A glutamate projects from a helix of the target, placing a negative charge beside a patch of hydrophobic side chains. The target is an HTH merR-type domain-containing protein from Actinomycetota, possibly just one domain of it, and the binder is a nanobody.

Target sequence: MPFFDDKMRPVFMISVAAELAEMHPQTLRMYERRGLIRPQRSSKSTRLYSLDDVERLRRIQQLVTECGLNLAGVERVLQMEQEVAALQRRLDELQADMTRLATRAQEELEAVHRSYRKELVPFGSPGEVILVARQRRGRR

Starting nanobody: QLQLVESGGGLVQAGGSLRLSCTASGSNYDMGWFRQGPGKEREFVAYISAKGDSKYYADSVKGRFTISRDNAKNTLYLQMNSLKSEDTAVYYCAAILRGPTLTFVWGKGTRVTVSS

Computed backbone of the complex, before any changes:
Amino acid sequence: MPFFDDKMRPVFMISVAAELAEMHPQTLRMYERRGLIRPQRSSKSTRLYSLDDVERLRRIQQLVTECGLNLAGVERVLQMEQEVAALQRRLDELQADMTRLATRAQEELEAVHRSYRKELVPFGSPGEVILVARQRRGRR
Amino acid sequence: QLQLVESGGGLVQAGGSLRLSCTASGSNYDMGWFRQGPGKEREFVAYISAKGDSKYYADSVKGRFTISRDNAKNTLYLQMNSLKSEDTAVYYCAAILRGPTLTFVWGKGTRVTVSS
Repeated sequence: MPFFDDKMRPVFMISVAAELAEMHPQTLRMYERRGLIRPQRSSKSTRLYSLDDVERLRRIQQLVTECGLNLAGVERVLQMEQEVAALQRRLDELQADMTRLATRAQEELEAVHRSYRKELVPFGSPGEVILVARQRRGRR
Repeated sequence: QLQLVESGGGLVQAGGSLRLSCTASGSNYDMGWFRQGPGKEREFVAYISAKGDSKYYADSVKGRFTISRDNAKNTLYLQMNSLKSEDTAVYYCAAILRGPTLTFVWGKGTRVTVSS
């Protein structure tokens, strides 16, 4: 299975990052100065660009060339995209939690039903009225 | 369905040479070599464009390593000369697919050990 997990992220020097993003290195440095990208530093302080950095560079160029945004507009769109992604992750987590809760509730109901079946004995005293009221007391 | 198969790794004495190969199922990809030494992060070694007209090297290997490709055979090469102990690593072939996002396809790696 080839590696495609972002946890094994390759890092690139500026020349390769610029080649992959199809831009001049000077443009890449301008975006960095504007705070649109923050490359990591190696232990020797060399700028290293992750795959995420390269994808962000490609997205910036797309917004400028295809949508005609200035850099302030690009920054706003990128911020909104991060917020949408965060909200979608929270939605996925909530949906997973709801599924687990529904599953647990169904299992508990089935366990209660099995308990009643295993405890079925003839019941002919007035106390049976109390057990029936447990389900619905007949009140409104 | 792109598969990458590296070969050519092994044990070599310092100062020696080794040639790595990587066979791919196509030739329309930018490609590169990466390596990961013991206890270290995976690092860039060399890059070559799909047509072979752009090549870049990490500073640590410039002048010693040469990347090339044979598009008729869908094969990527890394010629490693003047090997040093710090070149000891697992070397990975990578193909870079250009779509709406960049996709990297990695080989399983081939081990290179440089003994003193």

Residues are numbered sequentially, not by an antibody scheme. All structures, and every verdict on whether a substitution helps, harms or spares binding, are computed rather than measured.

That glutamate is Glu19. At the start, the nanobody's Tyr47 and Tyr56 lie against it and its neighbor Val16. The binder's third variable loop, CDR3, covers target Leu20 and reaches Glu55 and Arg58, while binder Phe34, Phe44, Phe104 and Trp106 meet the target's N-terminal loop. Each design is built on, and compared with, the best so far, called the template.

The first design combines S54Y and Y56M, in and just after CDR2, and ranks far lower. In the template, Ser54 only grazes target Glu19, whereas Tyr56 hydrogen-bonds to it and also rests on Ser15 and Val16. The variant cannot be placed reliably on the target, so its contacts are unknown and neither substitution can be singled out.

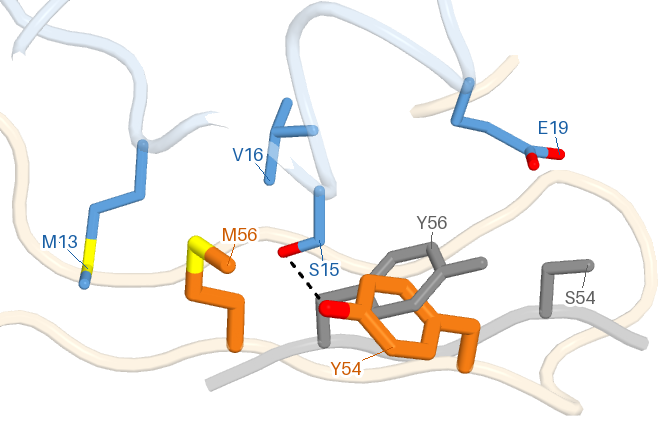
S54Y and Y56M, with old side chains in gray, new ones in orange, and target Met13, Ser15, Val16 and Glu19 in blue. Throughout, dashed lines are the polar contacts of just the one model drawn; the discussion ignores those that don't recur across predictions.

R98G, in CDR3, is predicted to destabilize the complex greatly. Arg98 hydrogen-bonds to the backbone of target Glu19 and Leu20, leans on Leu20 and forms a salt bridge with Glu22, though it sits near the like-charged Arg58. With glycine, no dependable pose emerges, plausibly because these side-chain contacts vanish and the loop becomes more flexible.

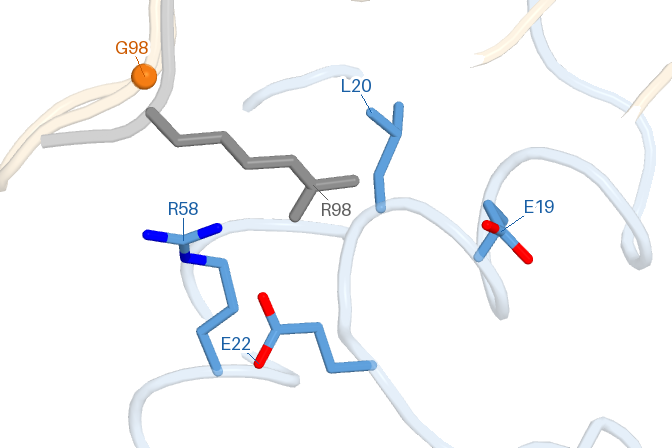
R98G beside target Glu19, Leu20, Glu22 and Arg58.

With Y56N, the design ranks about level with the template and is not kept. Asparagine stays against target Val16 and hydrogen-bonds to Ser15 instead of Glu19, while the binder's aromatic residues lose touch with target Pro10. The new hydrogen bond may make up for what the ring supplied.

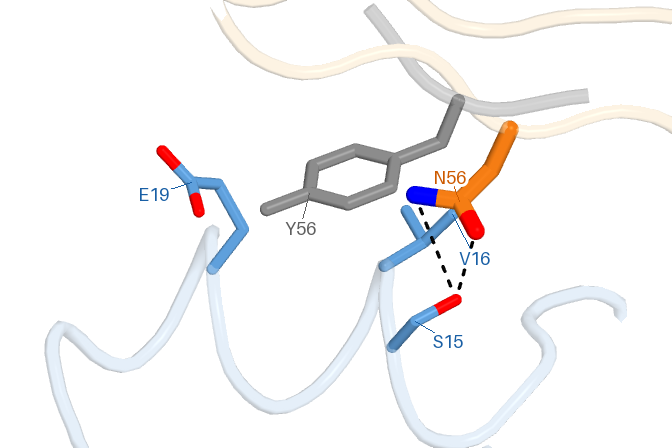
Y56N with target Ser15, Val16 and Glu19.

Pairing S49N, at the start of CDR2, with R98H gives a predicted gain. Ser49 has no lasting contact, and Asn49 just brushes target Glu19. His98 stays on Leu20 and trades arginine's salt bridge and backbone bonds for hydrogen bonds to Glu22 and Arg58. Elsewhere, the backbone of binder Arg42 gains a hydrogen bond to target Arg9. Less repulsion near Arg58 could contribute, but this design cannot divide the credit. Both substitutions enter the template.

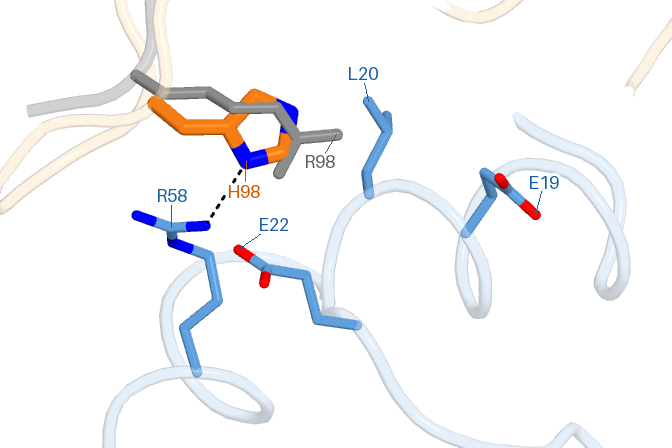
R98H among target Glu19, Leu20, Glu22 and Arg58.

Y56N together with F104Y, near the end of CDR3, makes the nanobody far less likely to bind, by the model. Phe104 sits against target Phe4 and Phe12, and Tyr56 against the Glu19 helix; the variant has no trustworthy placement. Because Y56N was tolerated alone, suspicion falls on adding a hydroxyl to a hydrophobic contact, although that earlier test used a different template.

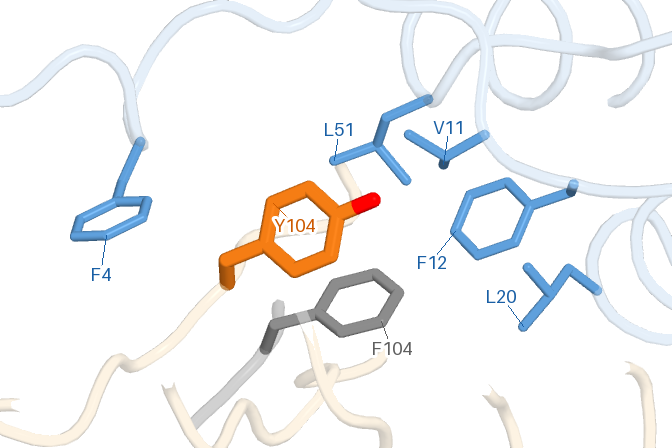
F104Y with target Phe4, Val11, Phe12, Leu20 and Leu51.

The combination of Y56R and H98V is computed to be highly unfavorable. It replaces both the tyrosine bonded to target Glu19 and the histidine bonded to Glu22 and Arg58. Valine's side chain cannot form hydrogen bonds, and flexible arginine may be a poor stand-in for a flat ring, but the new pose is too uncertain to test either idea.

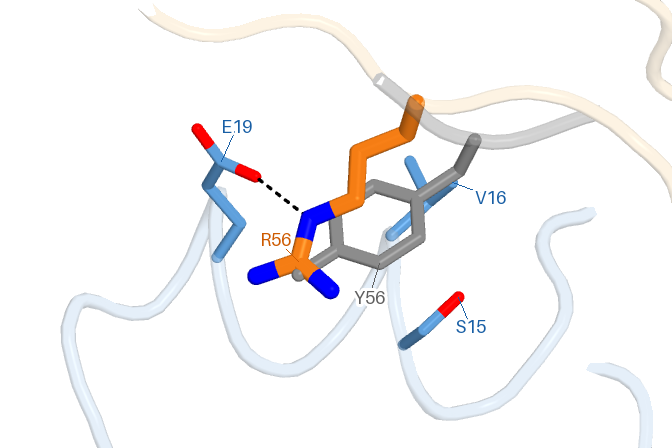
Y56R next to target Ser15, Val16 and Glu19.

S54R is predicted to stabilize the complex. Where serine scarcely reaches target Glu19, arginine lies along it and forms a salt bridge. A long, positive side chain seems well suited to spanning this gap, enough to outweigh binder Asp30 now sitting near the same negative charge and binder Phe104 leaving target Phe12. Arg54 joins the template.

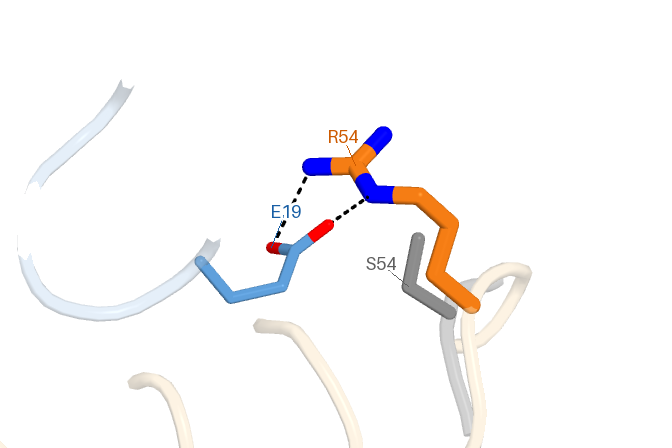
S54R and target Glu19.

K51A, in CDR2, leaves the ranking essentially unchanged. Neither lysine nor alanine makes a persistent contact with the target, which suggests that this side chain lies outside the interface. The template keeps Lys51.

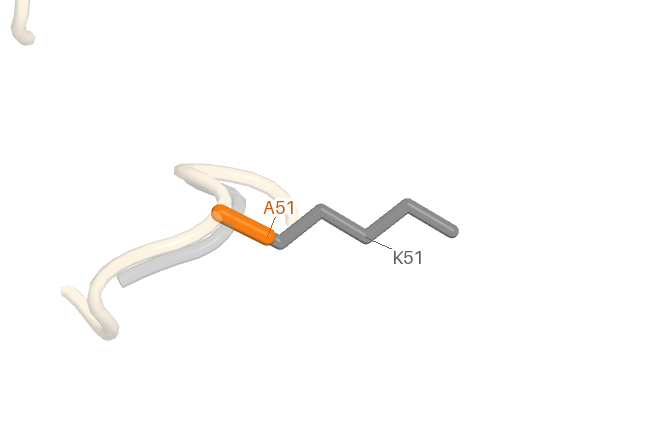
K51A, with no target residue near enough to be drawn.

K51S with the reversion H98R is computed to be about neutral. Position 51 again stays clear of the target. Arg98 recovers its salt bridge to Glu22 and its bonds to the backbone of Glu19 and Leu20, but faces Arg58 as a like charge where histidine offered a hydrogen bond. The two residues look like comparable solutions, a caution against crediting histidine alone for the earlier gain. The template stays as it is.

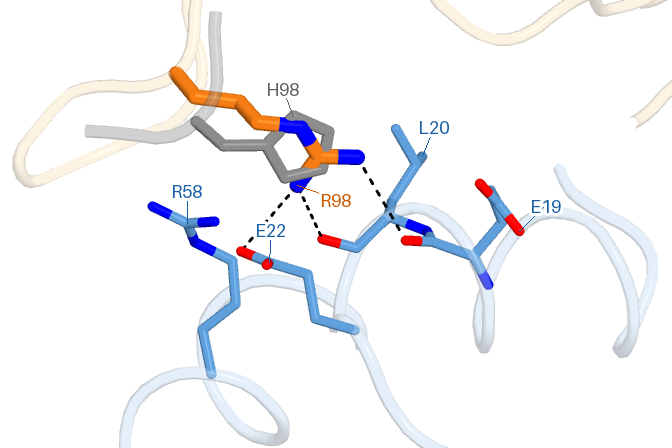
H98R with target Glu19, Leu20, Glu22 and Arg58.

Y47W in the framework and T101V in CDR3 together bring a large predicted loss. Tyr47 lies on target Val16 and Glu19, whereas tryptophan meets Phe12 and Val16. Valine keeps only a trace of Thr101's contact with target Glu55. The whole nanobody shifts, taking its Phe34 off target Phe3 and its Glu41 off Arg9. The bulkier ring may force this move, but a nonpolar valine beside a glutamate could also be at fault.

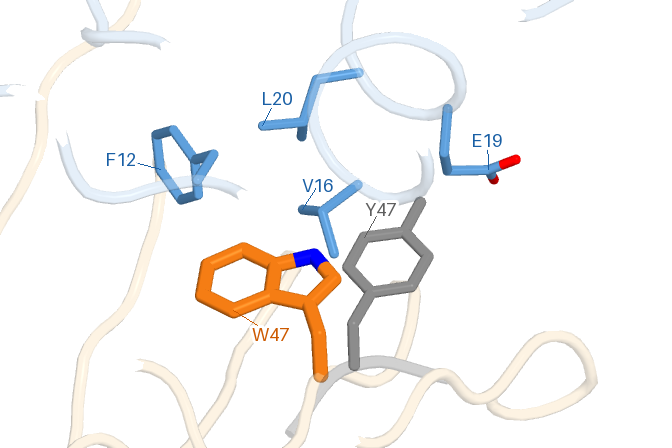
Y47W beside target Phe12, Val16, Glu19 and Leu20.

The CDR3 substitution L102T ranks far below the template. Leu102 nestles against target Leu20 and Arg58, and its backbone hydrogen-bonds to Glu55. The threonine variant finds no convincing pose. Being shorter, polar and branched near the backbone, threonine probably fits this space poorly.

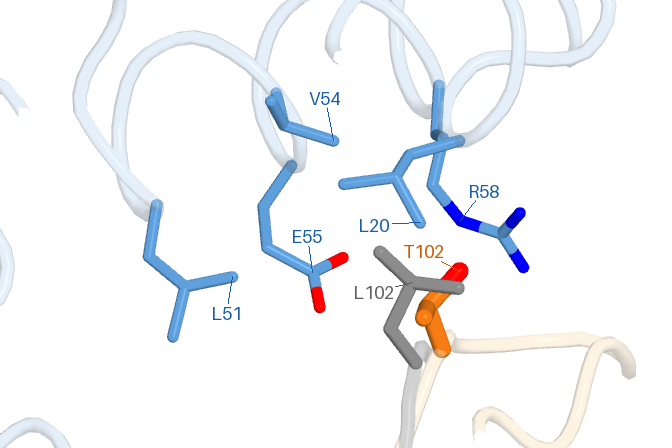
L102T, with the variant laid onto the earlier design's pose, among target Leu20, Leu51, Val54, Glu55 and Arg58.

A design carrying Y47F and Y56E is much less likely to bind, by the model. Phe47 preserves the contacts with target Val16 and Glu19. Glu56 touches Ser15 and Val16 and hydrogen-bonds to Ser15, but gives up Glu19, and binder Phe34 and Arg42 lose target Phe3. Bringing an acid toward Glu19 is a plausible cause, though the missing hydroxyl at 47 is not tested separately.

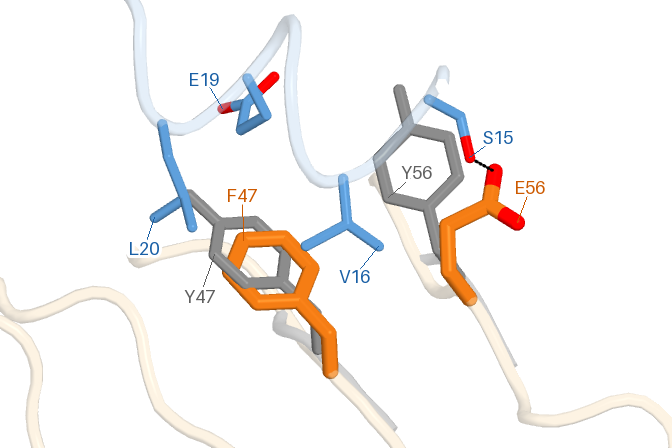
Y47F and Y56E with target Ser15, Val16, Glu19 and Leu20.

N49K is computed to be favorable. Asparagine only skims target Glu19, while the longer lysine presses against it and adds a salt bridge. Binder Arg54 lies less closely on Glu19 but keeps its own bridge. His98 exchanges its hydrogen bonds to target Glu22 and Arg58 for one to the Glu19 backbone, and Phe104 reaches target Leu20. The added charge pairing probably drives the gain, and Lys49 is carried into the template.

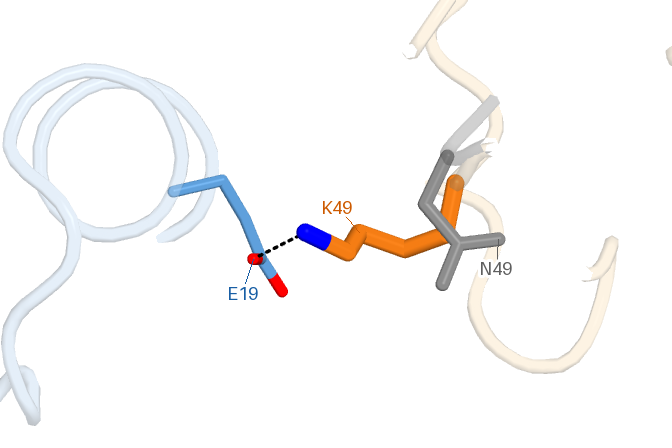
N49K and target Glu19.

For L102F, the prediction is a strongly destabilized complex. Leucine rests on target Leu20 and Arg58, and with phenylalanine the model cannot settle on an arrangement. Since a smaller polar residue and a larger hydrophobic one both fare badly here, leucine's size and shape seem to matter, beyond hydrophobicity alone.

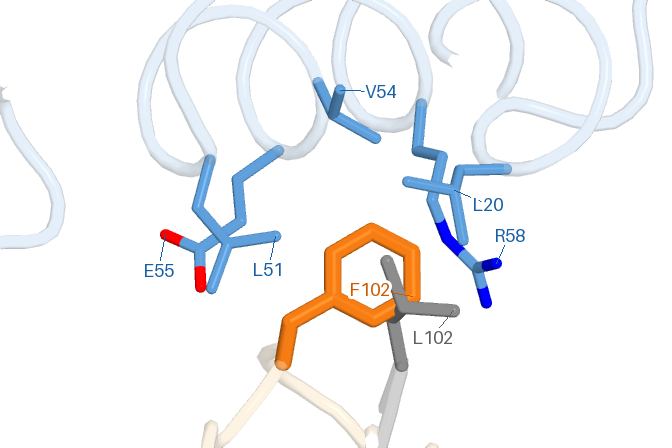
L102F with target Leu20, Leu51, Val54, Glu55 and Arg58.

Y56S plus F104L ranks much lower. Serine loses target Glu19 and hardly reaches Ser15 and Val16. Leu104 sits on target Phe12 instead of Phe4 and Leu20, and the nanobody moves, its Phe34 trading target Phe3 for Val11. New hydrophobic contacts form, including binder Ile96 with Phe12 and Leu102 with Leu51, but they apparently do not compensate.

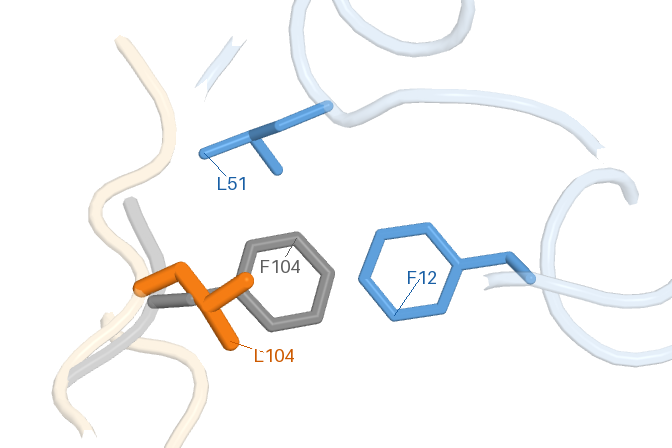
F104L, with the old binder laid onto the new pose, beside target Phe12 and Leu51.

Y56K produces a large predicted loss. Lysine still touches target Ser15, Val16 and Glu19, and replaces tyrosine's hydrogen bond with a salt bridge, so the local contacts do not explain the result. Binder Phe44 loses target Met13 and Tyr47 loses Val16, although CDR3 gains contacts with Leu51 and Glu55. With Lys49 and Arg54 already around Glu19, another positive charge may simply crowd them.

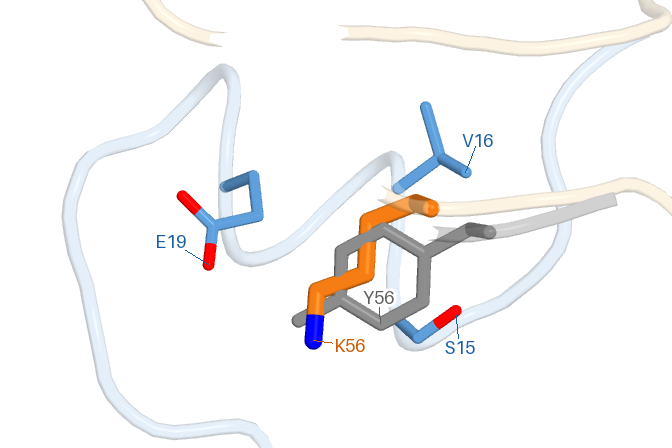
Y56K with target Ser15, Val16 and Glu19.

Y56S on its own is computed to be unfavorable. The small side chain again leaves target Glu19 and only grazes Ser15 and Val16, probably covering too little of the helix. Binder Lys49 also eases off Glu19 as Arg54 moves closer. The loss is milder than with Y56S and F104L on the same template, implying that F104L does harm of its own.

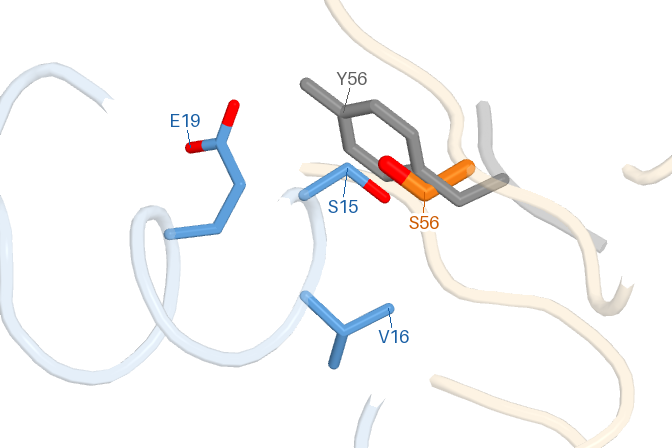
Y56S near target Ser15, Val16 and Glu19.

F104M leaves the nanobody far less likely to bind, according to the model. Like leucine, methionine lands on target Phe12 and abandons Phe4 and Leu20. The pose shifts in a similar way, separating binder Phe34 from target Phe3 and Glu41 from Arg9. The rigid phenyl ring therefore appears to help hold the nanobody in position.

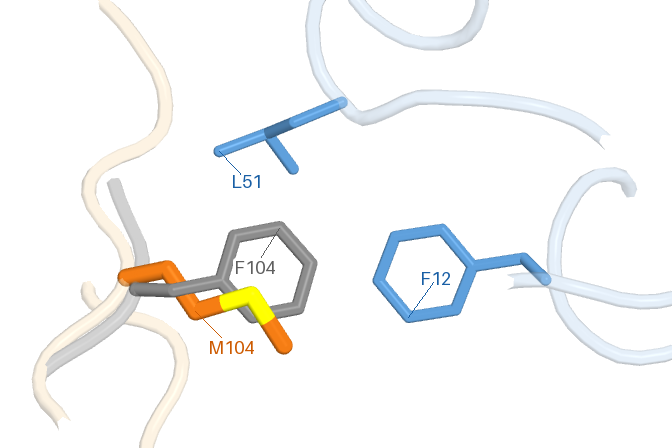
F104M, with the old binder laid onto the new pose, next to target Phe12 and Leu51.

The best design overall is the template produced by N49K, which differs from the start by S49K, S54R and R98H. It ranks far higher than the starting nanobody, and its interface is predicted with moderate confidence.

Final nanobody: QLQLVESGGGLVQAGGSLRLSCTASGSNYDMGWFRQGPGKEREFVAYIKAKGDRKYYADSVKGRFTISRDNAKNTLYLQMNSLKSEDTAVYYCAAILHGPTLTFVWGKGTRVTVSS

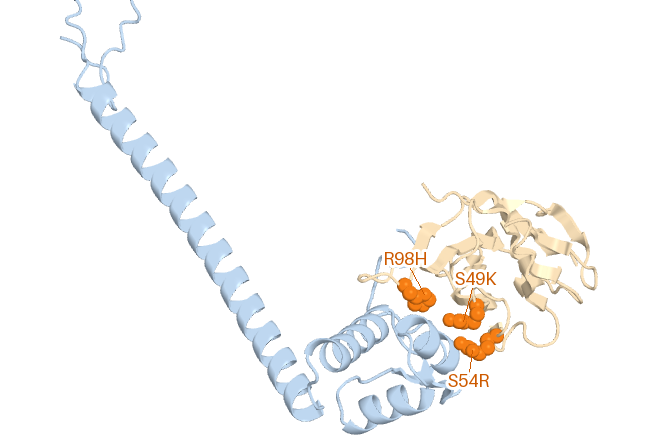
The whole final complex, with the target in pale blue, the binder in pale orange, and the side chains changed by S49K, S54R and R98H as orange spheres.

The predictions favor a binder that meets target Glu19 with long, positive side chains at positions 49 and 54, while Tyr47 and Tyr56 cover the helix around it. The preference for charge depends on position: at 56, lysine is a predicted loss, as is serine, and only asparagine, on the starting template, matches tyrosine. Position 98 calls for a side chain that can both rest on target Leu20 and form hydrogen bonds, which histidine and arginine do and glycine cannot. Position 51 appears tolerant.

On the hydrophobic side, the model favors leucine at 102 against target Leu20 and Arg58, and phenylalanine at 104 against Phe4 and Leu20. Binder Phe34, Phe44, Ile96 and Trp106 complete this surface, though they are never varied. The substitutions to avoid are those that change the size or shape of 102 or remove the ring at 104. On weaker evidence, from paired substitutions only, the predictions also discourage tyrosine at 104, tryptophan at 47, valine at 98, and glutamate or arginine at 56.